# Side-chain changes in a minibinder against a YCII-related protein

Our target was a YCII-related domain-containing protein from Hyphomicrobiales.

Target sequence: MSTITYFIVLSFVRDADDALIAEQPIEMPSASLAEATAERMACVKAGAVALSRTGDPAAGAFGEAVILARFGEVPDDLDEFT

Starting binder sequence: SMTDDEYAQALSDLETLYRKIGIVGAGEEEGYSLEDILEMAKAIRDKLLKEGDKSDSFYKLVLKAFEEFIEDLEEEIKNN

This is the structural model for those sequences.
Amino acid sequence: MSTITYFIVLSFVRDADDALIAEQPIEMPSASLAEATAERMACVKAGAVALSRTGDPAAGAFGEAVILARFGEVPDDLDEFT
Amino acid sequence: SMTDDEYAQALSDLETLYRKIGIVGAGEEEGYSLEDILEMAKAIRDKLLKEGDKSDSFYKLVLKAFEEFIEDLEEEIKNN
């Protein structure tokens, strides 16, 4: 069984109706860079979160996302974005 | 001197650089490296330093974003 762990950053912006909208995820080569990137993006976006996820791409099976860090305005329920 | 639109374009270019990191990190890159991305960021940072208005709060925000990106990416390259 061959599993991988990958890291992503999700950034969030407010639309014209003041709704919090997720932007396209950005994959990162490390947990460290994902966390730093989320922190940096939150300075210019409404918020951002760094996540990791482990899965087997050959089987299409992925575990739950693990929150590495969150900055600024991040929705409480992230399941629909992971 | 740079306009607000040019500063906004620089932030958009920075987001593109973050997305290029993702392509390299996923093993999908086809001819560029993290070092190439770093050099692109430095070229834009150098333009900001040469042409930007150092007293402008938008300039300061954009320059800081690029300097932090460069620092973070240099650290990633050094440690990997």

Every structure here, and every gain, loss or tie, was computed rather than measured.

## 1. p.Tyr18Phe and p.Val24Asn

We began with the starting binder as our reference, the design to beat, and two changes in its first helix: p.Tyr18Phe and p.Val24Asn. Tyr18 rested against target Thr37, while Val24 had no lasting partner on the target.

Next to the reference, this variant was predicted to bind worse. It could not be placed reliably on the target. Perhaps the tyrosine hydroxyl mattered, or perhaps asparagine, a poor helix former, unsettled the binder.

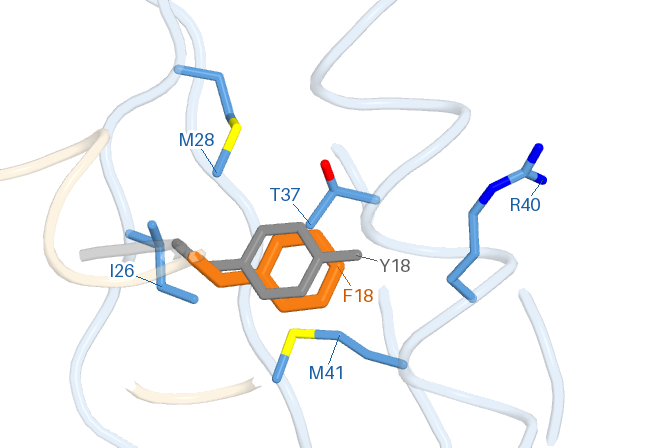
The p.Tyr18Phe change, old side chain gray and new orange, with target residues including Ile26, Thr37 and Met41 in blue. Dashes in these pictures mark polar contacts in a single prediction; the text goes by what most predictions agree on, which may be fewer bonds.

## 2. p.Ile21Met and p.Glu76Asn

Now consider p.Ile21Met with p.Glu76Asn. Ile21, in helix 1, touched target Met28 and Leu33. Glu76, in helix 3, lay against target Pro29 and Leu33 and hydrogen-bonded to Ser30.

With these changes, the target was expected to find the binder an essentially unchanged partner, so the reference stayed. Yet the binder sat differently, and neither new residue held a steady contact. The new arrangement may have compensated for what was lost.

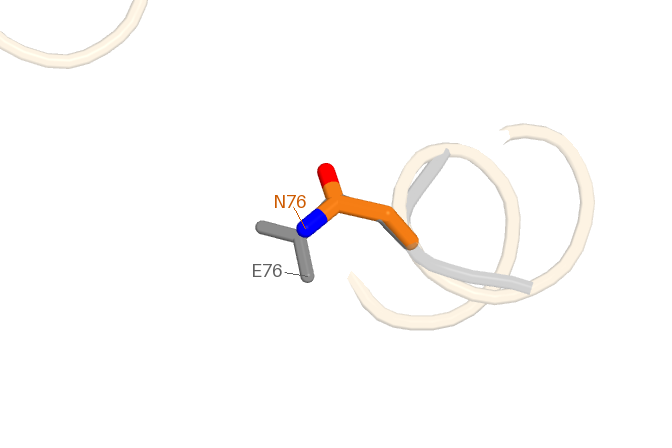
The p.Glu76Asn change, old binder laid onto the new pose, with no target residue near enough to draw.

## 3. p.Gly22Pro and p.Glu76Met

This variant combined p.Gly22Pro with p.Glu76Met. Gly22, in helix 1, only grazed target Glu27, and Glu76 met target Pro29, Ser30 and Leu33.

When the pair was modeled, the complex was strongly destabilized, and no dependable arrangement emerged. Proline lacks the backbone hydrogen that a helix relies on, so it may have distorted this stretch, although methionine also gave up glutamate's hydrogen-bonding group.

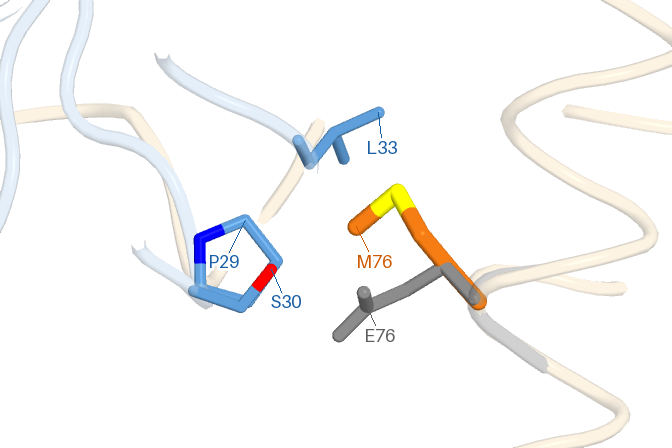
The p.Glu76Met change on the earlier pose, beside target Pro29, Ser30 and Leu33.

## 4. p.Ile21Val and p.Asp72Asn

Next came p.Ile21Val and p.Asp72Asn. Ile21 leaned on target Met28 and Leu33. Asp72, in helix 3, touched Ala36 and formed a salt bridge with Arg40, both on a target helix.

Compared with the reference, the variant bound about equally well in the prediction, and it was not kept. The binder shifted, leaving neither Val21 nor Asn72 in steady contact. So a tie did not mean that these similar side chains did the same jobs.

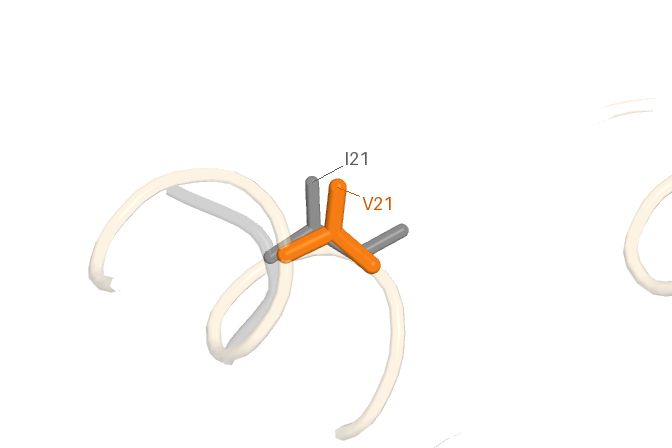
The p.Ile21Val change, old binder laid onto the new pose, with no target residue within drawing range.

## 5. p.Tyr18Met and p.Asp72Ile

Here p.Tyr18Met replaced the ring lying on target Thr37, and p.Asp72Ile replaced the acid beside target Ala36 and Arg40.

The target was predicted to find this binder a looser partner. Its position was too uncertain for us to read contacts. Losing a flat aromatic surface could have hurt, as could putting a greasy side chain next to a charged arginine.

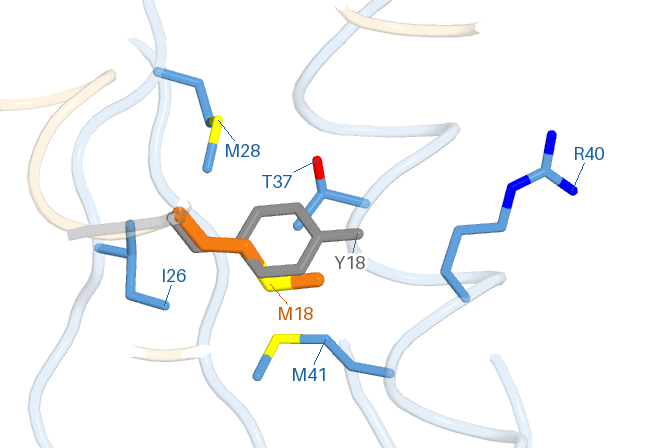
The p.Tyr18Met change on the earlier pose, near target Ile26, Thr37 and Met41.

## 6. p.Asp72Phe

Then we had a single change, p.Asp72Phe, at the aspartate that touched target Ala36 and paired with Arg40.

When it was modeled, the complex was destabilized, with no clear binding geometry. Recall that the variant with uncharged Asn72 had tied. The trouble therefore probably went beyond the lost charge, to a bulky, nonpolar ring in a spot suited to something small and polar.

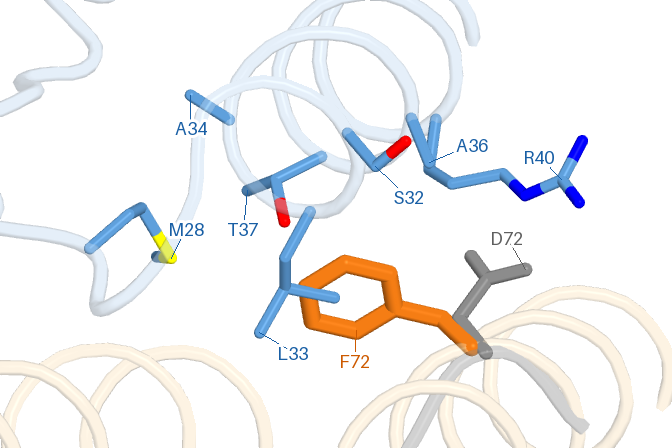
The p.Asp72Phe change on the earlier pose, facing target Leu33, Ala36 and Arg40.

## 7. p.Asp72Tyr and p.Glu76Ile

Together, p.Asp72Tyr and p.Glu76Ile removed two acids from helix 3, one bridging to target Arg40 and the other hydrogen-bonding to target Ser30.

Set beside the reference, this variant was computed to bind worse. No trustworthy pose came out. The result fitted the idea that position 72 disfavored large rings, though we could not separate that from the isoleucine's effect.

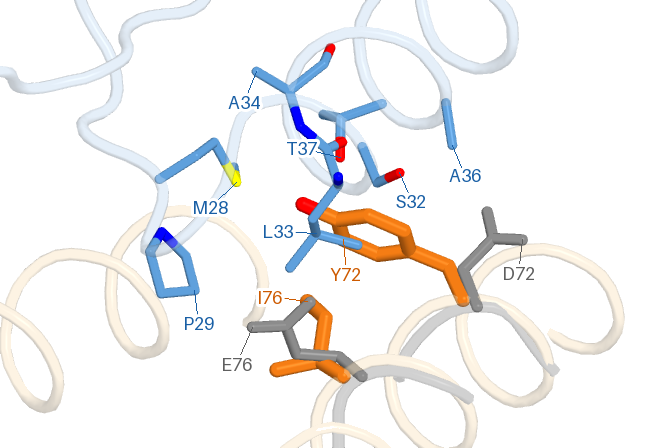
The p.Asp72Tyr and p.Glu76Ile changes on the earlier pose, with target Pro29, Leu33 and Ala36.

## 8. p.Ile23Pro and p.Glu68Gly

Now take p.Ile23Pro with p.Glu68Gly. Ile23, in helix 1, had no regular contact with the target. Glu68, in helix 3, lay along target Arg40 and made a salt bridge to it.

With both built in, the target was expected to find a far tighter partner, and this became the reference. Pro23 touched target Glu27, while Gly68 only brushed Arg40. Binder Glu71 now bridged to that arginine, binder Tyr18 reached target Met41, and binder Leu73 met target Leu33. Proline may have reshaped the first helix, or glycine may have relieved crowding among acids around Arg40. Neither was tested alone.

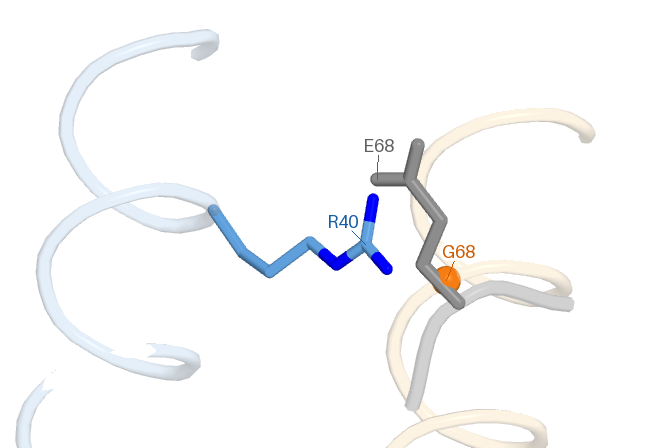
The p.Glu68Gly change beside target Arg40.

## 9. p.Gly68Asp and p.Asp72Trp

On that new background came p.Gly68Asp and p.Asp72Trp. Gly68 had scarcely reached target Arg40, whereas Asp72 paired with it and touched Ala36.

Once these were modeled, the complex was greatly destabilized, and the binder had no well-defined position. An acid at 68 apparently could not make up for tryptophan at 72, and it may have added a cost of its own.

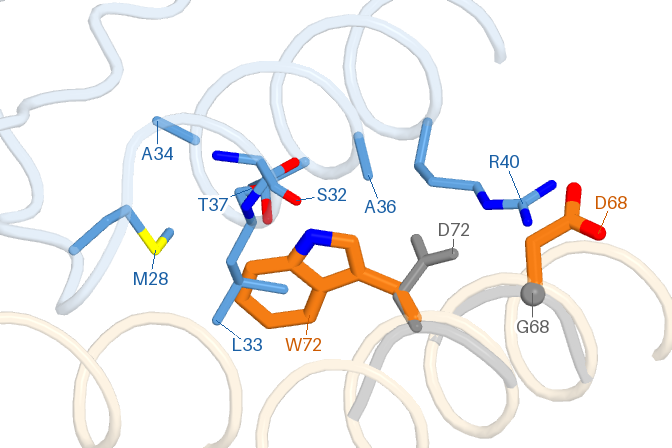
The p.Gly68Asp and p.Asp72Trp changes on the earlier pose, near target Leu33, Ala36 and Arg40.

## 10. p.Ile21Tyr and p.Asp72Trp

This variant paired p.Ile21Tyr with p.Asp72Trp. In the reference, Ile21 touched target Met28, Pro29 and Leu33, and Asp72 met target Ala36 and Arg40.

Next to the reference, its predicted binding was far worse. We had no reliable structure to inspect. Both tryptophan variants had now fared badly, suggesting too much bulk at 72, but tyrosine could also have crowded its own site.

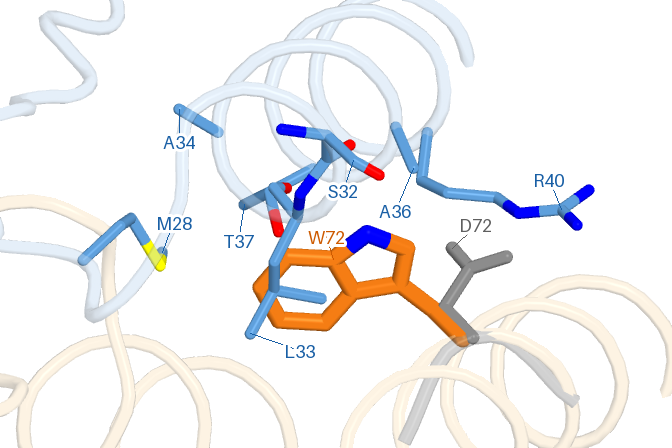
The p.Asp72Trp change on the earlier pose, among target Leu33, Ala36, Thr37 and Arg40.

## 11. p.Arg19Ala and p.Gly68Glu

Next, p.Arg19Ala shortened a helix 1 arginine that lay across target Gln24 and Ile26 and hydrogen-bonded to the Gln24 backbone. Alongside it, p.Gly68Glu restored glutamate where glycine had skimmed target Arg40.

The target was predicted to find this a much looser partner, and the placement was uncertain. Alanine could offer neither arginine's reach nor its hydrogen bond, and the returning glutamate may have undone some of the earlier gain.

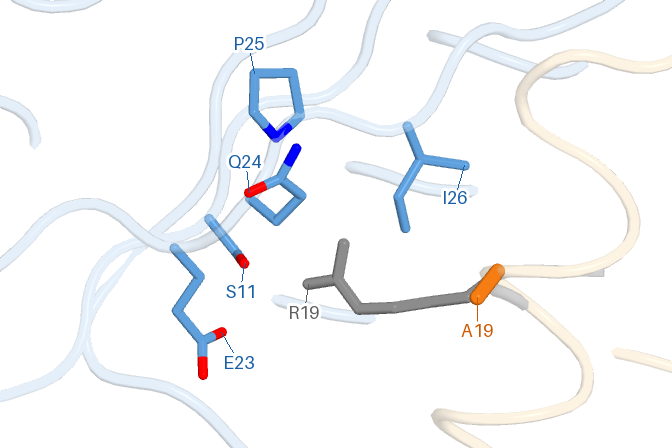
The p.Arg19Ala change on the earlier pose, by target Gln24, Pro25 and Ile26.

## 12. p.Ser33Thr

With p.Ser33Thr we moved to a binder loop, where serine made no consistent contact with the target.

When this change was modeled, the complex was stabilized, and Thr33 joined the reference. It made no steady contact either. Elsewhere, binder Tyr18 gained target Ile26, and binder Arg19 added a hydrogen bond to the backbone of target Pro25, while binder Leu73 lost target Leu33. The effect was presumably indirect; the contacts did not explain how one extra methyl group produced it.

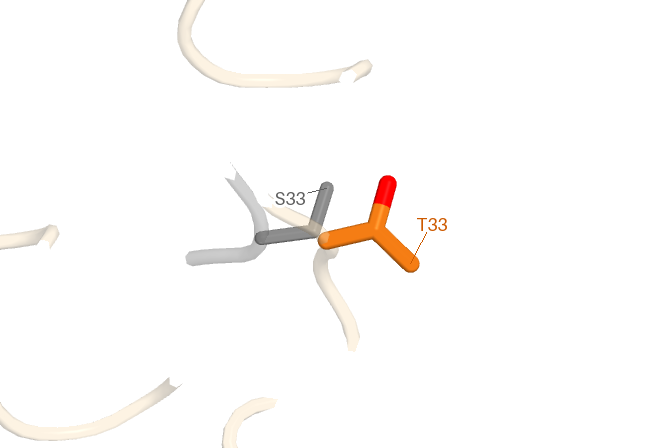
The p.Ser33Thr change, with no target residue close enough to show.

## 13. p.Ile21Ser

Another single change, p.Ile21Ser, replaced the isoleucine that now rested on target Pro29 and Leu33.

Against the reference, this variant was predicted to bind far worse, with no convincing pose. Small, polar serine was probably a poor cover for that nonpolar patch. The earlier methionine and valine variants, which tied in different poses, had at least kept this position hydrophobic.

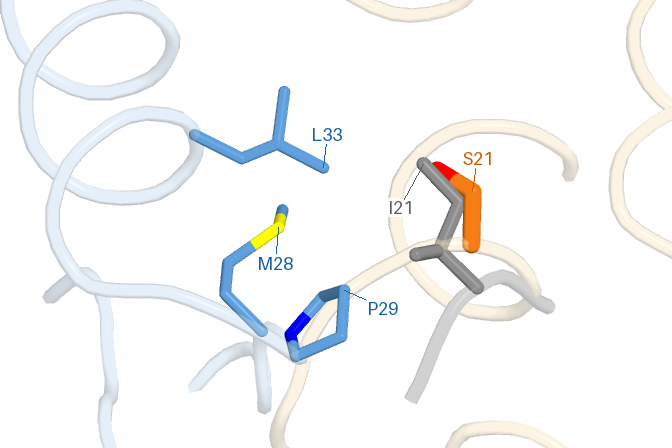
The p.Ile21Ser change on the earlier pose, opposite target Met28, Pro29 and Leu33.

## 14. p.Leu63Ser and p.Gly68Glu

Back in helix 3, we had p.Leu63Ser and p.Gly68Glu. Leu63 held no steady target contact, and Gly68 made only a glancing one with target Arg40.

With these engineered in, the target was expected to find a far looser partner. The contacts could not be assigned. Serine may have weakened the binder's own hydrophobic packing, but notice that Glu68 had now appeared in two large losses.

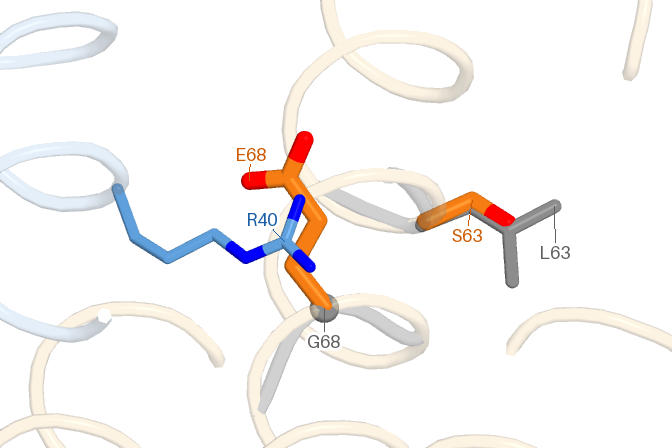
The p.Leu63Ser and p.Gly68Glu changes on the earlier pose, with target Arg40.

## 15. p.Gly25Ala and p.Glu76Tyr

Then came p.Gly25Ala and p.Glu76Tyr. Gly25, in helix 1, just grazed target Pro29. Glu76 touched target Pro29 and Leu33 and hydrogen-bonded to Ser30.

Modeling the pair gave a stabilized complex, and both changes entered the reference. Ala25 settled against target Pro29, and Tyr76 covered Pro29, Ser30 and Leu33, although the hydrogen bond disappeared and binder Ile21 let go of target Leu33. Added nonpolar surface around the proline plausibly outweighed those losses, with the credit possibly shared.

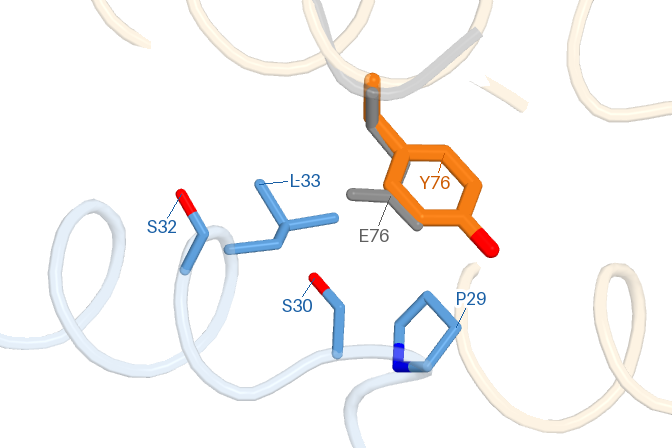
The p.Glu76Tyr change with target Pro29, Ser30, Ser32 and Leu33.

## 16. p.Glu15Ile and p.Tyr18Phe

Now consider p.Glu15Ile and p.Tyr18Phe, both in helix 1. Glu15 formed a salt bridge with target Lys45 but sat near the like charge of target Glu23. Tyr18 touched target Ile26 and Thr37.

Next to the reference, computed binding was far worse, and the binder could not be positioned with confidence. Any relief from repulsion seemed too small to pay for losing the salt bridge, the hydroxyl, or both.

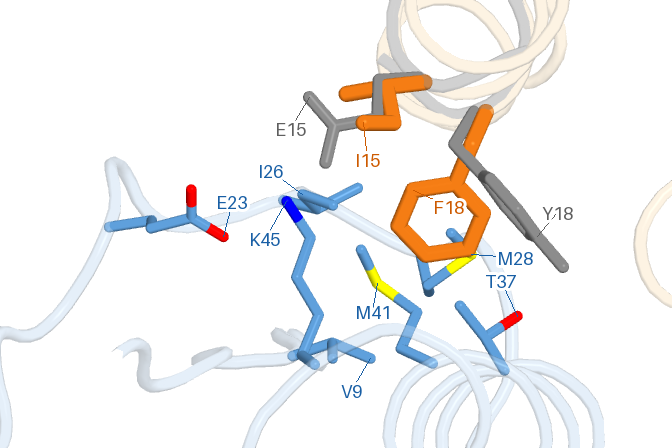
The p.Glu15Ile and p.Tyr18Phe changes on the earlier pose, near target Glu23, Ile26, Thr37 and Lys45.

## 17. p.Glu15Ala and p.Arg19Gly

Here p.Glu15Ala removed the partner of target Lys45, while p.Arg19Gly removed the side chain that touched target Ile26 and bonded to the backbone of Gln24 and Pro25.

The target was predicted to find this binder a much looser partner. In an altered pose, Ala15 touched target Ile26, and Gly19 held nothing steadily. The loss of polar anchors was a likely cause, and glycine may also have loosened the helix.

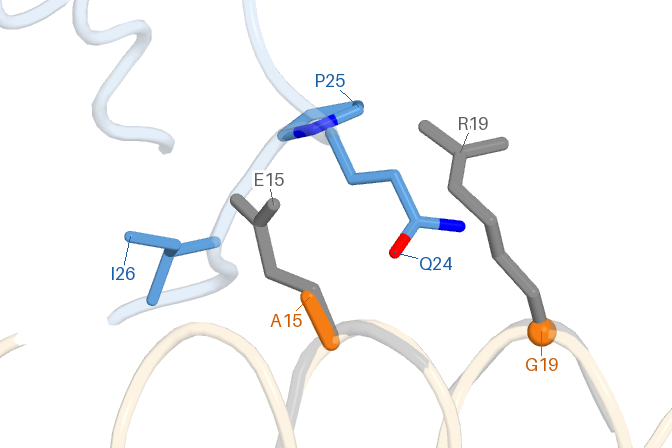
The p.Glu15Ala and p.Arg19Gly changes, old binder laid onto the new pose, with target Gln24, Pro25 and Ile26.

## What the predictions favored

The best design was variant 15, carrying p.Ile23Pro, p.Gly25Ala, p.Ser33Thr, p.Glu68Gly and p.Glu76Tyr. It ranked far above the start, with a confidently predicted interface.

Final sequence: SMTDDEYAQALSDLETLYRKIGPVAAGEEEGYTLEDILEMAKAIRDKLLKEGDKSDSFYKLVLKAFEGFIEDLEEYIKNN

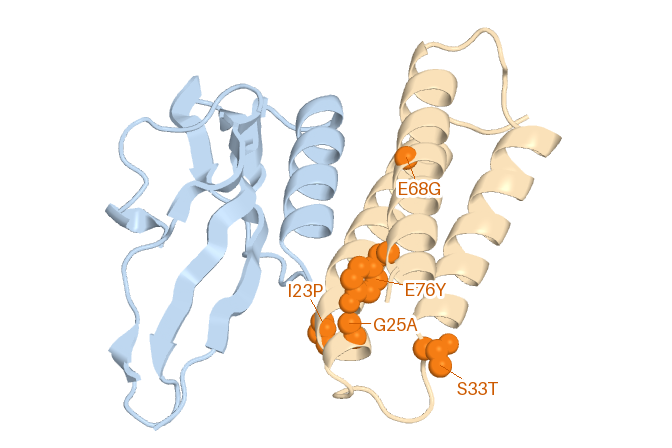
The whole final complex, target pale blue and binder pale orange, with side chains that differ from the start as orange spheres.

So what did this target want? First, the predictions favored nonpolar cover around target Pro29, from binder Ile21, Ala25 and Tyr76, whose ring also reached target Leu33. Second, they favored complementary charges: binder Glu71 and Asp72 for target Arg40, and binder Glu15 for target Lys45. Third, they favored a long hydrogen-bond donor, binder Arg19, against the target's loop backbone. Binder Tyr18 on target Ile26 and Thr37, and binder Leu61 on target Val44, completed the packing.

The clearest things to avoid, each tested alone, were a large ring at binder position 72 and a small polar residue at 21. With less certainty, because the changes came in pairs, the predictions also argued against replacing Glu15, Tyr18 or Arg19, putting proline at 22, or returning an acid to 68.